The target is the RGS domain of rat Regulator of G-protein signaling 7: GMDEALKDPVGREQFLKFLESEFSSENLRFWLAVEDLKKRPIREVPSRVQEIWQEFLAPGAPSAINLDSKSYDKTTQNVKEPGRYTFEDAQEHIYKLMKSDSYPRFIRSSAYQELL

The starting binder is a nanobody: EVQLVESGGGLVKPGGSLRLSCAASGFTVSDYNMFWFRQAPGKEREFVSAIKFNGNTYYADSVKGRFTISRDNAKNSLYLQMNSLRAEDTAVYYCVTEGLIGSKYGWYWGQGTLVTVSS

Predicted complex (target, then binder):
């Protein structure tokens, strides 16, 4: 399933390429950045949170993800006290979004068929 | 309740033009990423065009220069202007949105409108 594809570097690259073909790769890139944040030394967390915020969520972000206003407001408050869980709610929403439609369409694509 | 209702499909000769419309209700079009996808008989659904919530537009290589996506916030509607139509553009065209709308996560698909390009 999607979890297995995200653990495999080849599978992850092909899913990213598929999302790029639909101009939705910001969703996976955000998800992966938050996974990386969870593994960083605690001293690096505040700066990495700011990097993720600026890339994906700040006004004018170059890789903007779309969150509902409730989730966006919650995340904005969490950034004020940065931690490994700053983006947990947003990450879960983006994961569910990809799993519900983008991933099923990926496994039926020619890119996935080449991976088999 | 989310609704996406496509219209404007029909029969057109190669080289012709059509404008597809999508009336949206249950959400504000400008707050969400909006897409056109299409599905030819016997084929998978394929990406055609997107207009993101921030206003940026994107196109599949096969339609660049011929198709234009736009939205009208006052009418809460999405459009696809299709010019220089070819036989390979024959498909059912779907209006699509993604996100959290109400309590449901996911992608929401319209019922589609048929475009037939034939001499």
């Amino acid at each position: 399933g999607m979890d297995e594809a995200l653990k495999d570097p080849v599978g992850r690259e092909q899913f990213l390429k598929f999302l790029e073909s639909e101009f939705s790769s910001e969703n996976l890139r955000f998800w992966l950045a938050v996974e990386d944040l969870k593994k960083r030394p605690i001293r690096e967390v505040p700066s990495r949170v700011q990097e993720i915020w600026q890339e994906f969520l700040a006004p004018g972000a170059p890789s903007a993800i779309n969150l509902d206003s409730k989730s966006y407001d919650k995340t904005t408050q969490n950034v004020k006290e940065p931690g490994r869980y700053t983006f947990e709610d947003a990450q879960e929403h983006i994961y569910k979004l990809m799993k519900s439609d983008s991933y099923p369409r990926f496994i039926r694509s020619s890119a996935y068929q080449e991976l088999l | 309740e989310v609704q996406l209702v496509e219209s404007g499909g029909g029969l057109v000769k190669p080289g012709g033009s059509l404008r597809l419309s999508c009336a949206a209700s249950g959400f504000t079009v400008s707050d969400y990423n909006m897409f056109w996808f299409r599905q030819a008989p016997g084929k998978e659904r394929e990406f055609v065009s997107a207009i993101k919530f921030n206003g940026n537009t994107y196109y599949a290589d096969s339609v660049k220069g011929r198709f234009t996506i736009s939205r009208d916030n006052a009418k809460n509607s999405l459009y696809l202007q299709m010019n220089s139509l070819r036989a390979e553009d024959t498909a059912v065209y779907y209006c699509v949105t993604e996100g959290l709308i109400g309590s449901k996560y996911g992608w929401y698909w319209g019922q589609g409108t048929l475009v037939t390009v034939s001499s």

Residues are numbered sequentially along each chain, not by an antibody scheme. The site combines target S21 to N27, the loop around A64 to D68, and a largely helical stretch from H93 to R108. The binder's framework residues F37 and F47 lie against target E22, and W109 hydrogen-bonds to target D101. CDR2 reaches target F23, E26 and the loop, while CDR3 covers target D68, H93 and L97. All the structures and binding effects here come from prediction, and none has been measured.

The starting design is our first template, the best design so far on which each variant is built. We begin with Y58H in CDR2, where the tyrosine rests against target F23. Predicted binding is essentially unchanged, and the template stays. Histidine makes the same contact, so a smaller ring seems sufficient.

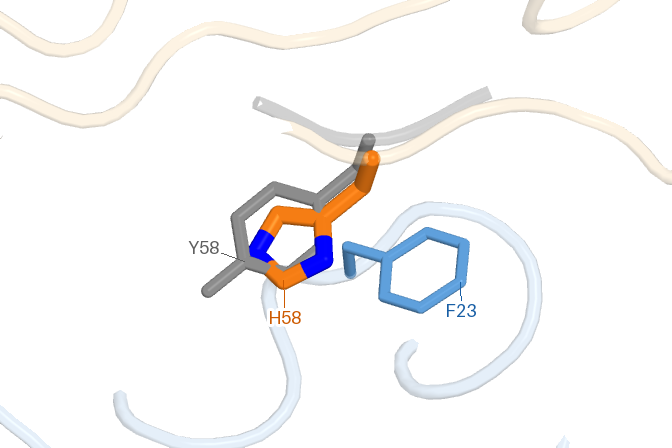
Y58H beside target F23, with the old side chain in gray, the new one in orange and the target in blue. Here and below, any dashes link polar atoms that lie close in one sampled model; only those that persist from model to model count as bonds in the text.

Next, Y58H is paired with K52R. Binder K52 forms a salt bridge with target E26 and a hydrogen bond to the backbone of F23. The pair is predicted to weaken binding severely, and the binder can no longer be placed reliably. Since Y58H alone is tolerated, suspicion falls on the arginine, which keeps the charge but may be too bulky for the spot.

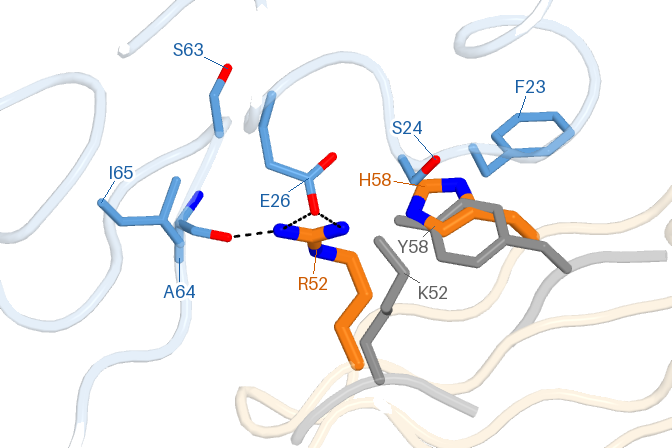
K52R and Y58H, with target residues including F23, E26 and A64.

K52S shortens that same lysine, alongside L100R at a CDR3 leucine that touches target D68. By the model, this variant is far less likely to bind, and no dependable complex emerges. Losing the salt bridge to target E26 is a plausible cause, though the two mutations cannot be separated.

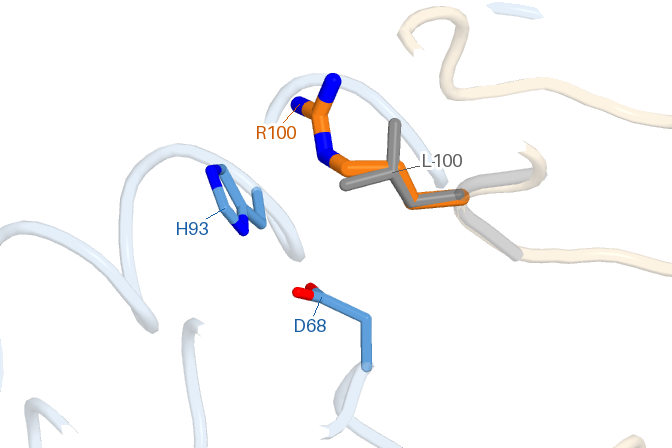
L100R near target D68 and H93, with the variant laid onto the template's pose.

Binder F53 lies across target A64, I65 and N66, and F53P replaces it with proline. The mutation is predicted to be highly damaging, leaving the binding mode uncertain. Proline removes the broad ring and restricts the backbone, and either change could unsettle CDR2.

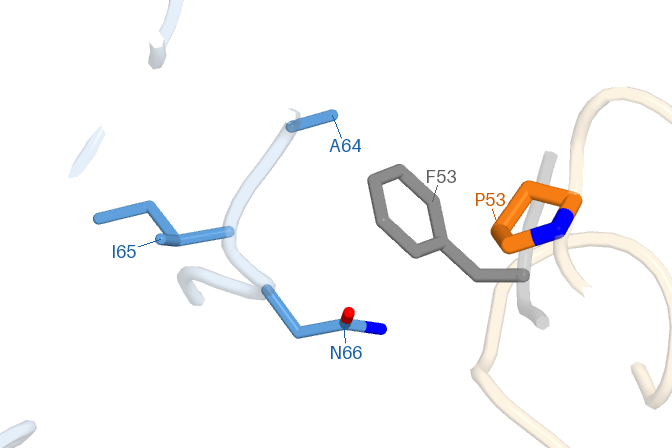
F53P at target A64, I65 and N66.

In CDR1, N33D alters an asparagine that only grazes target E26 and N66. It is predicted to impair binding greatly. There is no trustworthy structure to inspect, but the two side chains are nearly the same shape, which points to the new negative charge near E26 or the loss of a hydrogen-bond donor.

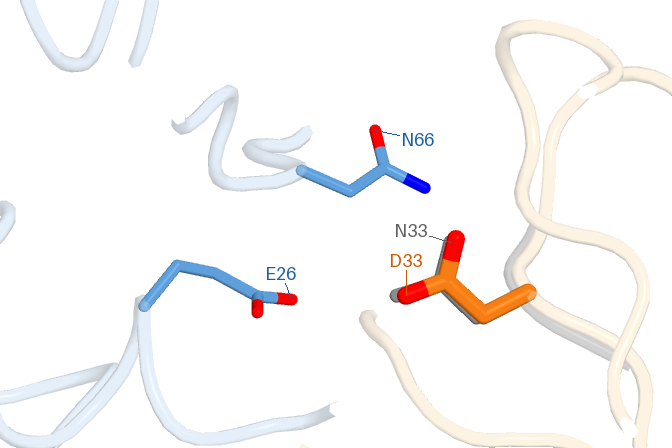
N33D with target E26 and N66.

Y58F takes the hydroxyl off the ring that meets target F23. The model tolerates this without any clear gain, so the template keeps tyrosine. Phenylalanine still leans on F23, suggesting that the hydroxyl contributes little.

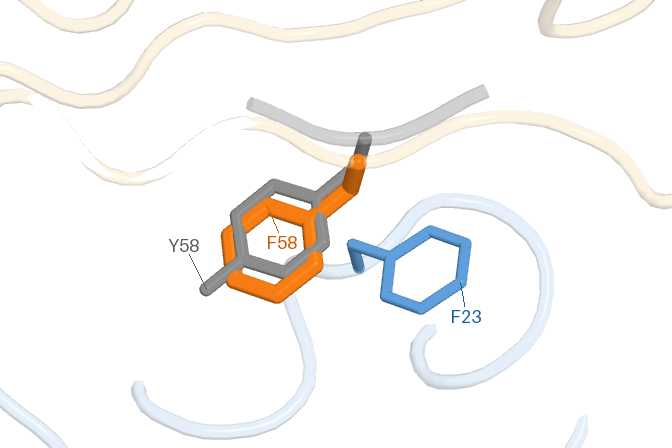
Y58F next to target F23.

E98L puts leucine in place of a CDR3 glutamate that sits against target L97. Predicted binding falls sharply, and the complex has no well-defined arrangement. A hydrophobic neighbor is apparently not enough to accommodate leucine, perhaps because its branched, nonpolar end also comes near target N27.

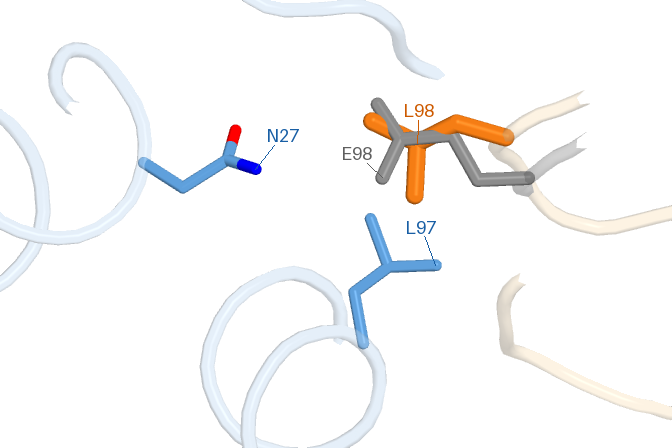
E98L with target N27 and L97.

Further along CDR3, I101L changes a residue with no consistent target contact. This is predicted to improve binding, and the variant becomes the template. Leucine has no steady partner either, but binder E98 gains a hydrogen bond to target N27. The effect may pass through the shape of the loop, as contacts at the mutated position do not explain it.

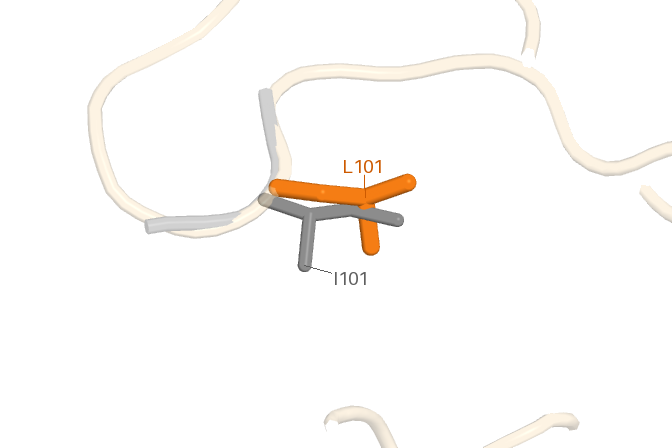
I101L, with no target residue close enough to be drawn.

F53Y adds a hydroxyl to the ring on target A64, I65 and N66, while G106N adds a side chain where glycine brushes target L97 and S100. Together they are predicted to weaken binding greatly. Binder N106 hydrogen-bonds to target S100 and binder E44 reaches target R108, but the tyrosine retains only A64, and binder E98 sits close to the like-charged target E26. That repulsion may outweigh the gains, although neither mutation can be singled out.

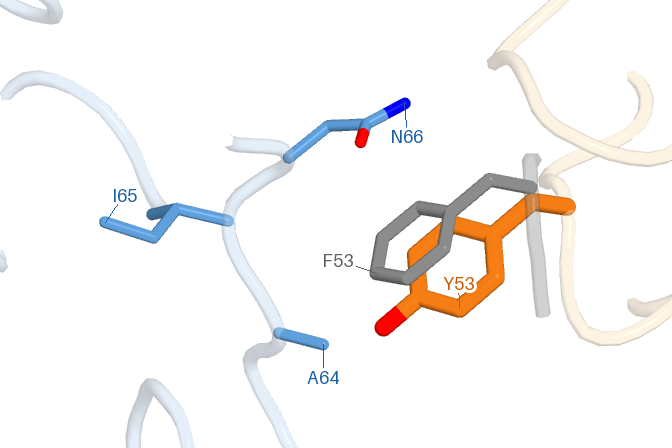
F53Y beside target A64, I65 and N66.

Y32Q and N33T change neighboring CDR1 residues, both in light contact with target N66 and the latter also with E26. The result is much less likely to bind, by the model, with no reliable placement. Either the lost ring or the branched threonine could disturb how CDR1 meets the target loop.

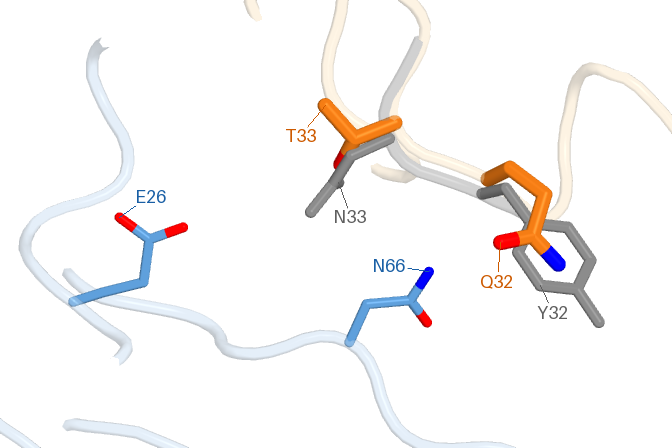
Y32Q and N33T near target E26 and N66.

N33Q lengthens the amide near target E26 and N66, and F53Q swaps the ring on target A64 to N66 for another amide. This combination is predicted to be very damaging, and its geometry is too uncertain to read. Crowding at binder position 33 and lost nonpolar contact at 53 are both possible.

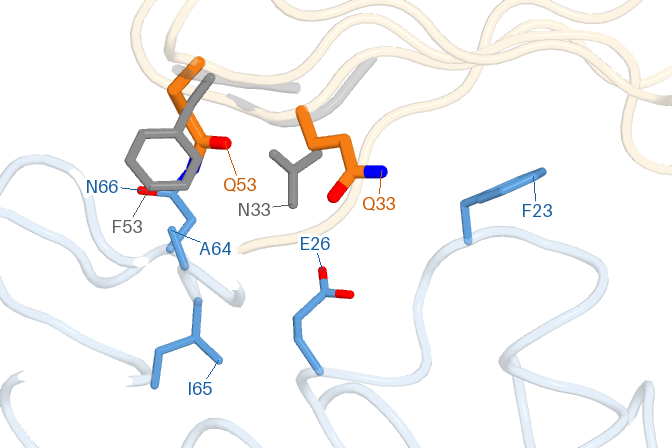
N33Q and F53Q laid onto the template's pose, with target F23, E26 and A64 to N66.

E98G removes the side chain that now hydrogen-bonds to target N27 and touches L97. On this template it is predicted to impair binding severely. The glycine backbone bonds to target N66, and binder Y32 and N33 engage N66 too, with N33 also bonding to target E26. Meanwhile binder D31 releases N66, and F53 comes off target I65 and N66. The new contacts apparently do not repay those lost, or the added flexibility.

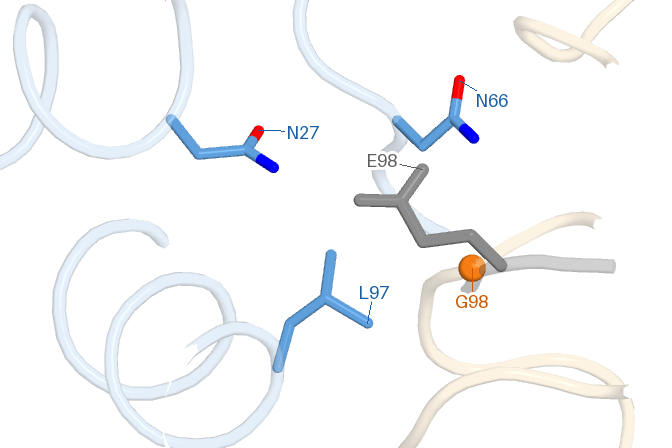
E98G with target N27, N66 and L97.

F53I puts a compact aliphatic side chain where the ring spans target A64, I65 and N66. It is predicted to strengthen binding and joins I101L in the template. Isoleucine touches only A64, and binder D31 loses its bond to N66. However, binder Y32 now rests on N66, and N33 hydrogen-bonds to target E26 and the A64 backbone. Isoleucine may make room for CDR1 while keeping a nonpolar contact, without proline's backbone constraint.

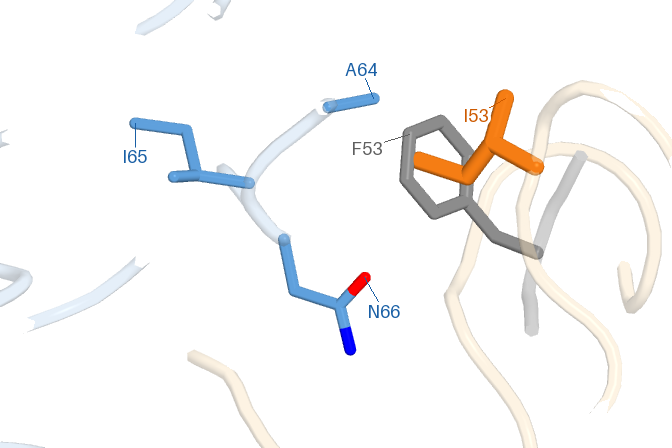
F53I at target A64, I65 and N66.

Y58W enlarges the ring on target F23, and W107R replaces a CDR3 tryptophan lying against target D101. A large loss of binding is predicted. The new tryptophan still meets F23, and the arginine forms a salt bridge with D101 but also approaches target R105. Repulsion there, or loss of the indole surface, could be responsible, though Y58W may share the blame.

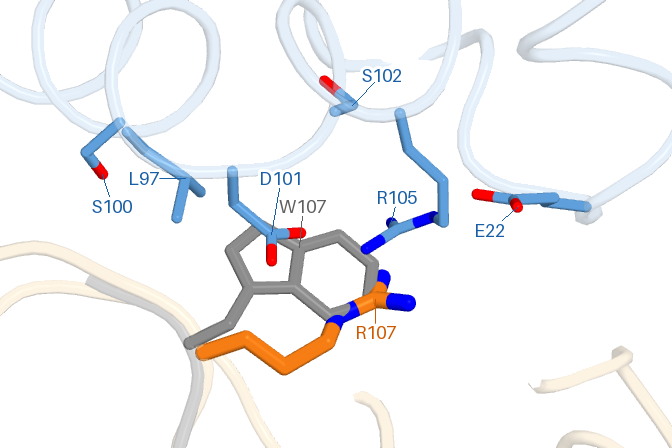
W107R among target residues including L97, D101 and R105.

E98G now comes together with G106S. In this template binder E98 bonds to target N27, contacts N66 and L97, and lies near the negative E26, while G106 skims target L97 and S100. The pair is predicted to be advantageous, and both mutations enter the template. Glycine keeps a backbone bond to N66 and removes the charge near E26, while serine stays in only light contact. Binder F35, E44 and W107 gain contacts with target S24, R108 and L97 respectively, though binder Y105 loses its hydrogen bond to target H93. The contrast with E98G alone could come from the serine, from the intervening F53I, or from both.

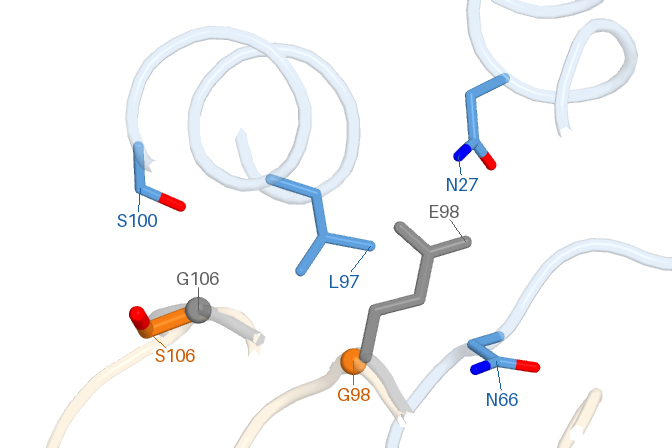
E98G and G106S with target N27, N66, L97 and S100.

N33D is tried in this new setting, where the asparagine hydrogen-bonds to target E26, N66 and the A64 backbone. By the model, the variant is far less likely to bind. Aspartate loses those bonds and puts its charge beside E26, and binder F35, I53 and T97 lose contacts as well. The site appears to need the amide's donor group, which a carboxylate lacks.

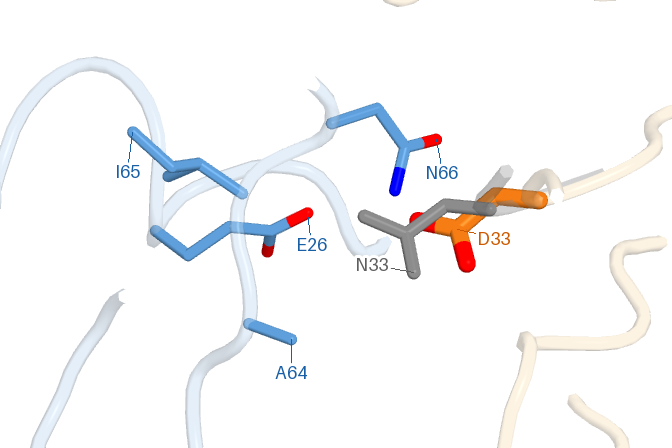
N33D with target E26, A64, I65 and N66.

S106I places a larger, nonpolar residue where serine lightly touches target L97 and S100. It is predicted to be tolerated, with no real advantage, so serine stays. Isoleucine settles against S100, and the even outcome suggests that the serine hydroxyl is dispensable.

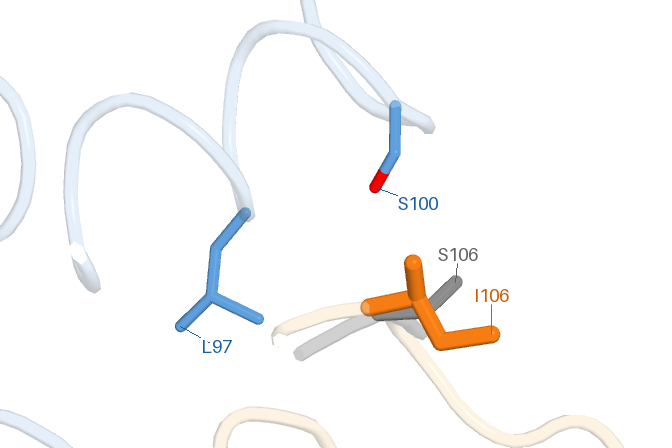
S106I beside target L97 and S100.

N33Y substitutes an aromatic ring for the amide linking target E26, A64 and N66. The mutation is predicted to weaken binding drastically, and no convincing complex remains. Tyrosine is probably too large for the space and unable to reproduce the amide's bonds.

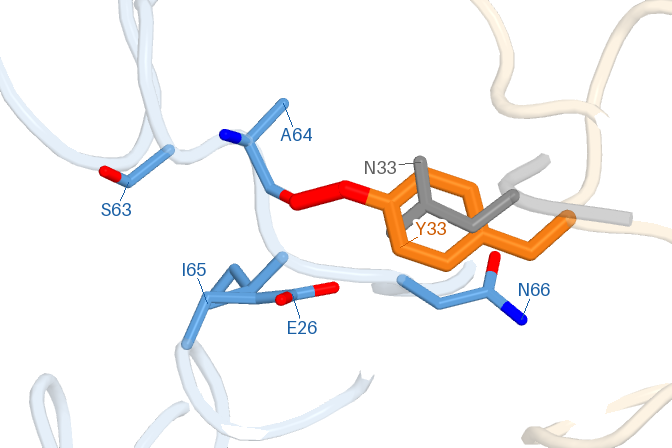
N33Y with target E26 and S63 to N66.

T97V exchanges a CDR3 threonine, hydrogen-bonded to target N66, for a nonpolar residue of similar shape. Predicted binding holds about level, and the template is kept. Valine hardly reaches N66, so that bond seems to add little, perhaps because N66 has other partners in the binder.

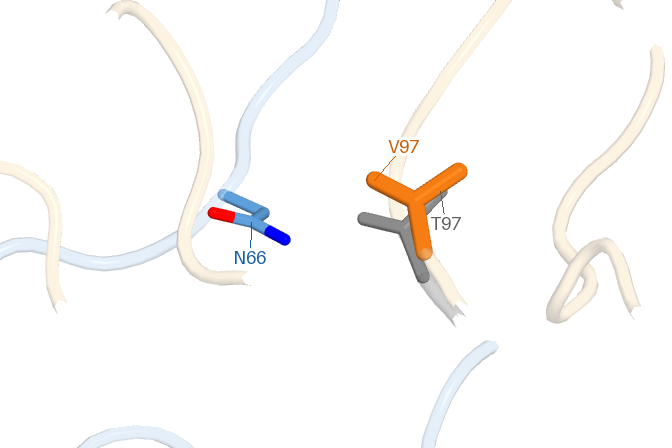
T97V next to target N66.

The best design overall carries F53I, E98G, I101L and G106S. By the model it is far more likely to bind than the start, and its interface is predicted with confidence.

Its sequence is: EVQLVESGGGLVKPGGSLRLSCAASGFTVSDYNMFWFRQAPGKEREFVSAIKINGNTYYADSVKGRFTISRDNAKNSLYLQMNSLRAEDTAVYYCVTGGLLGSKYSWYWGQGTLVTVSS

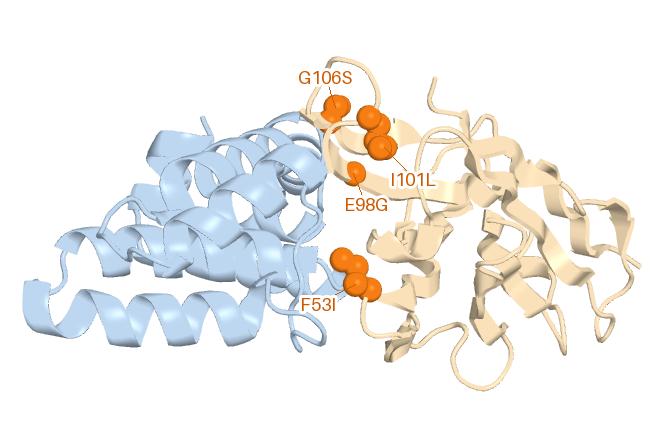
The whole final complex, with the target in pale blue, the binder in pale orange and the side chains that differ from the start as orange spheres.

The predictions favor a binder with a closely fitted polar center facing target E26 and the loop from A64 to N66. Binder N33 supplies a small amide that bonds to both, and K52 supplies the positive partner for E26. Every variant that changes either fares much worse. Beside them, isoleucine is preferred at binder position 53. Glycine at 98 offers its backbone to target N66, but is favored only in the design that also has I53 and a side chain at 106. Leucine at 101 seems to help indirectly.

Around that center, the favored design presents aromatic surfaces: binder F37 and F47 on target E22, F47 and Y58 on target F23, Y105 and W107 on target L97, and W107 and W109 on target D101. Most of these are never varied, so their role is inferred from contacts. There is latitude at binder 58 for histidine or phenylalanine, at 106 for isoleucine and at 97 for valine. The predictions argue against negative charge near target E26, a bulky residue at binder 33, proline at 53 and leucine at 98, and, less certainly, against positive charge near target R105.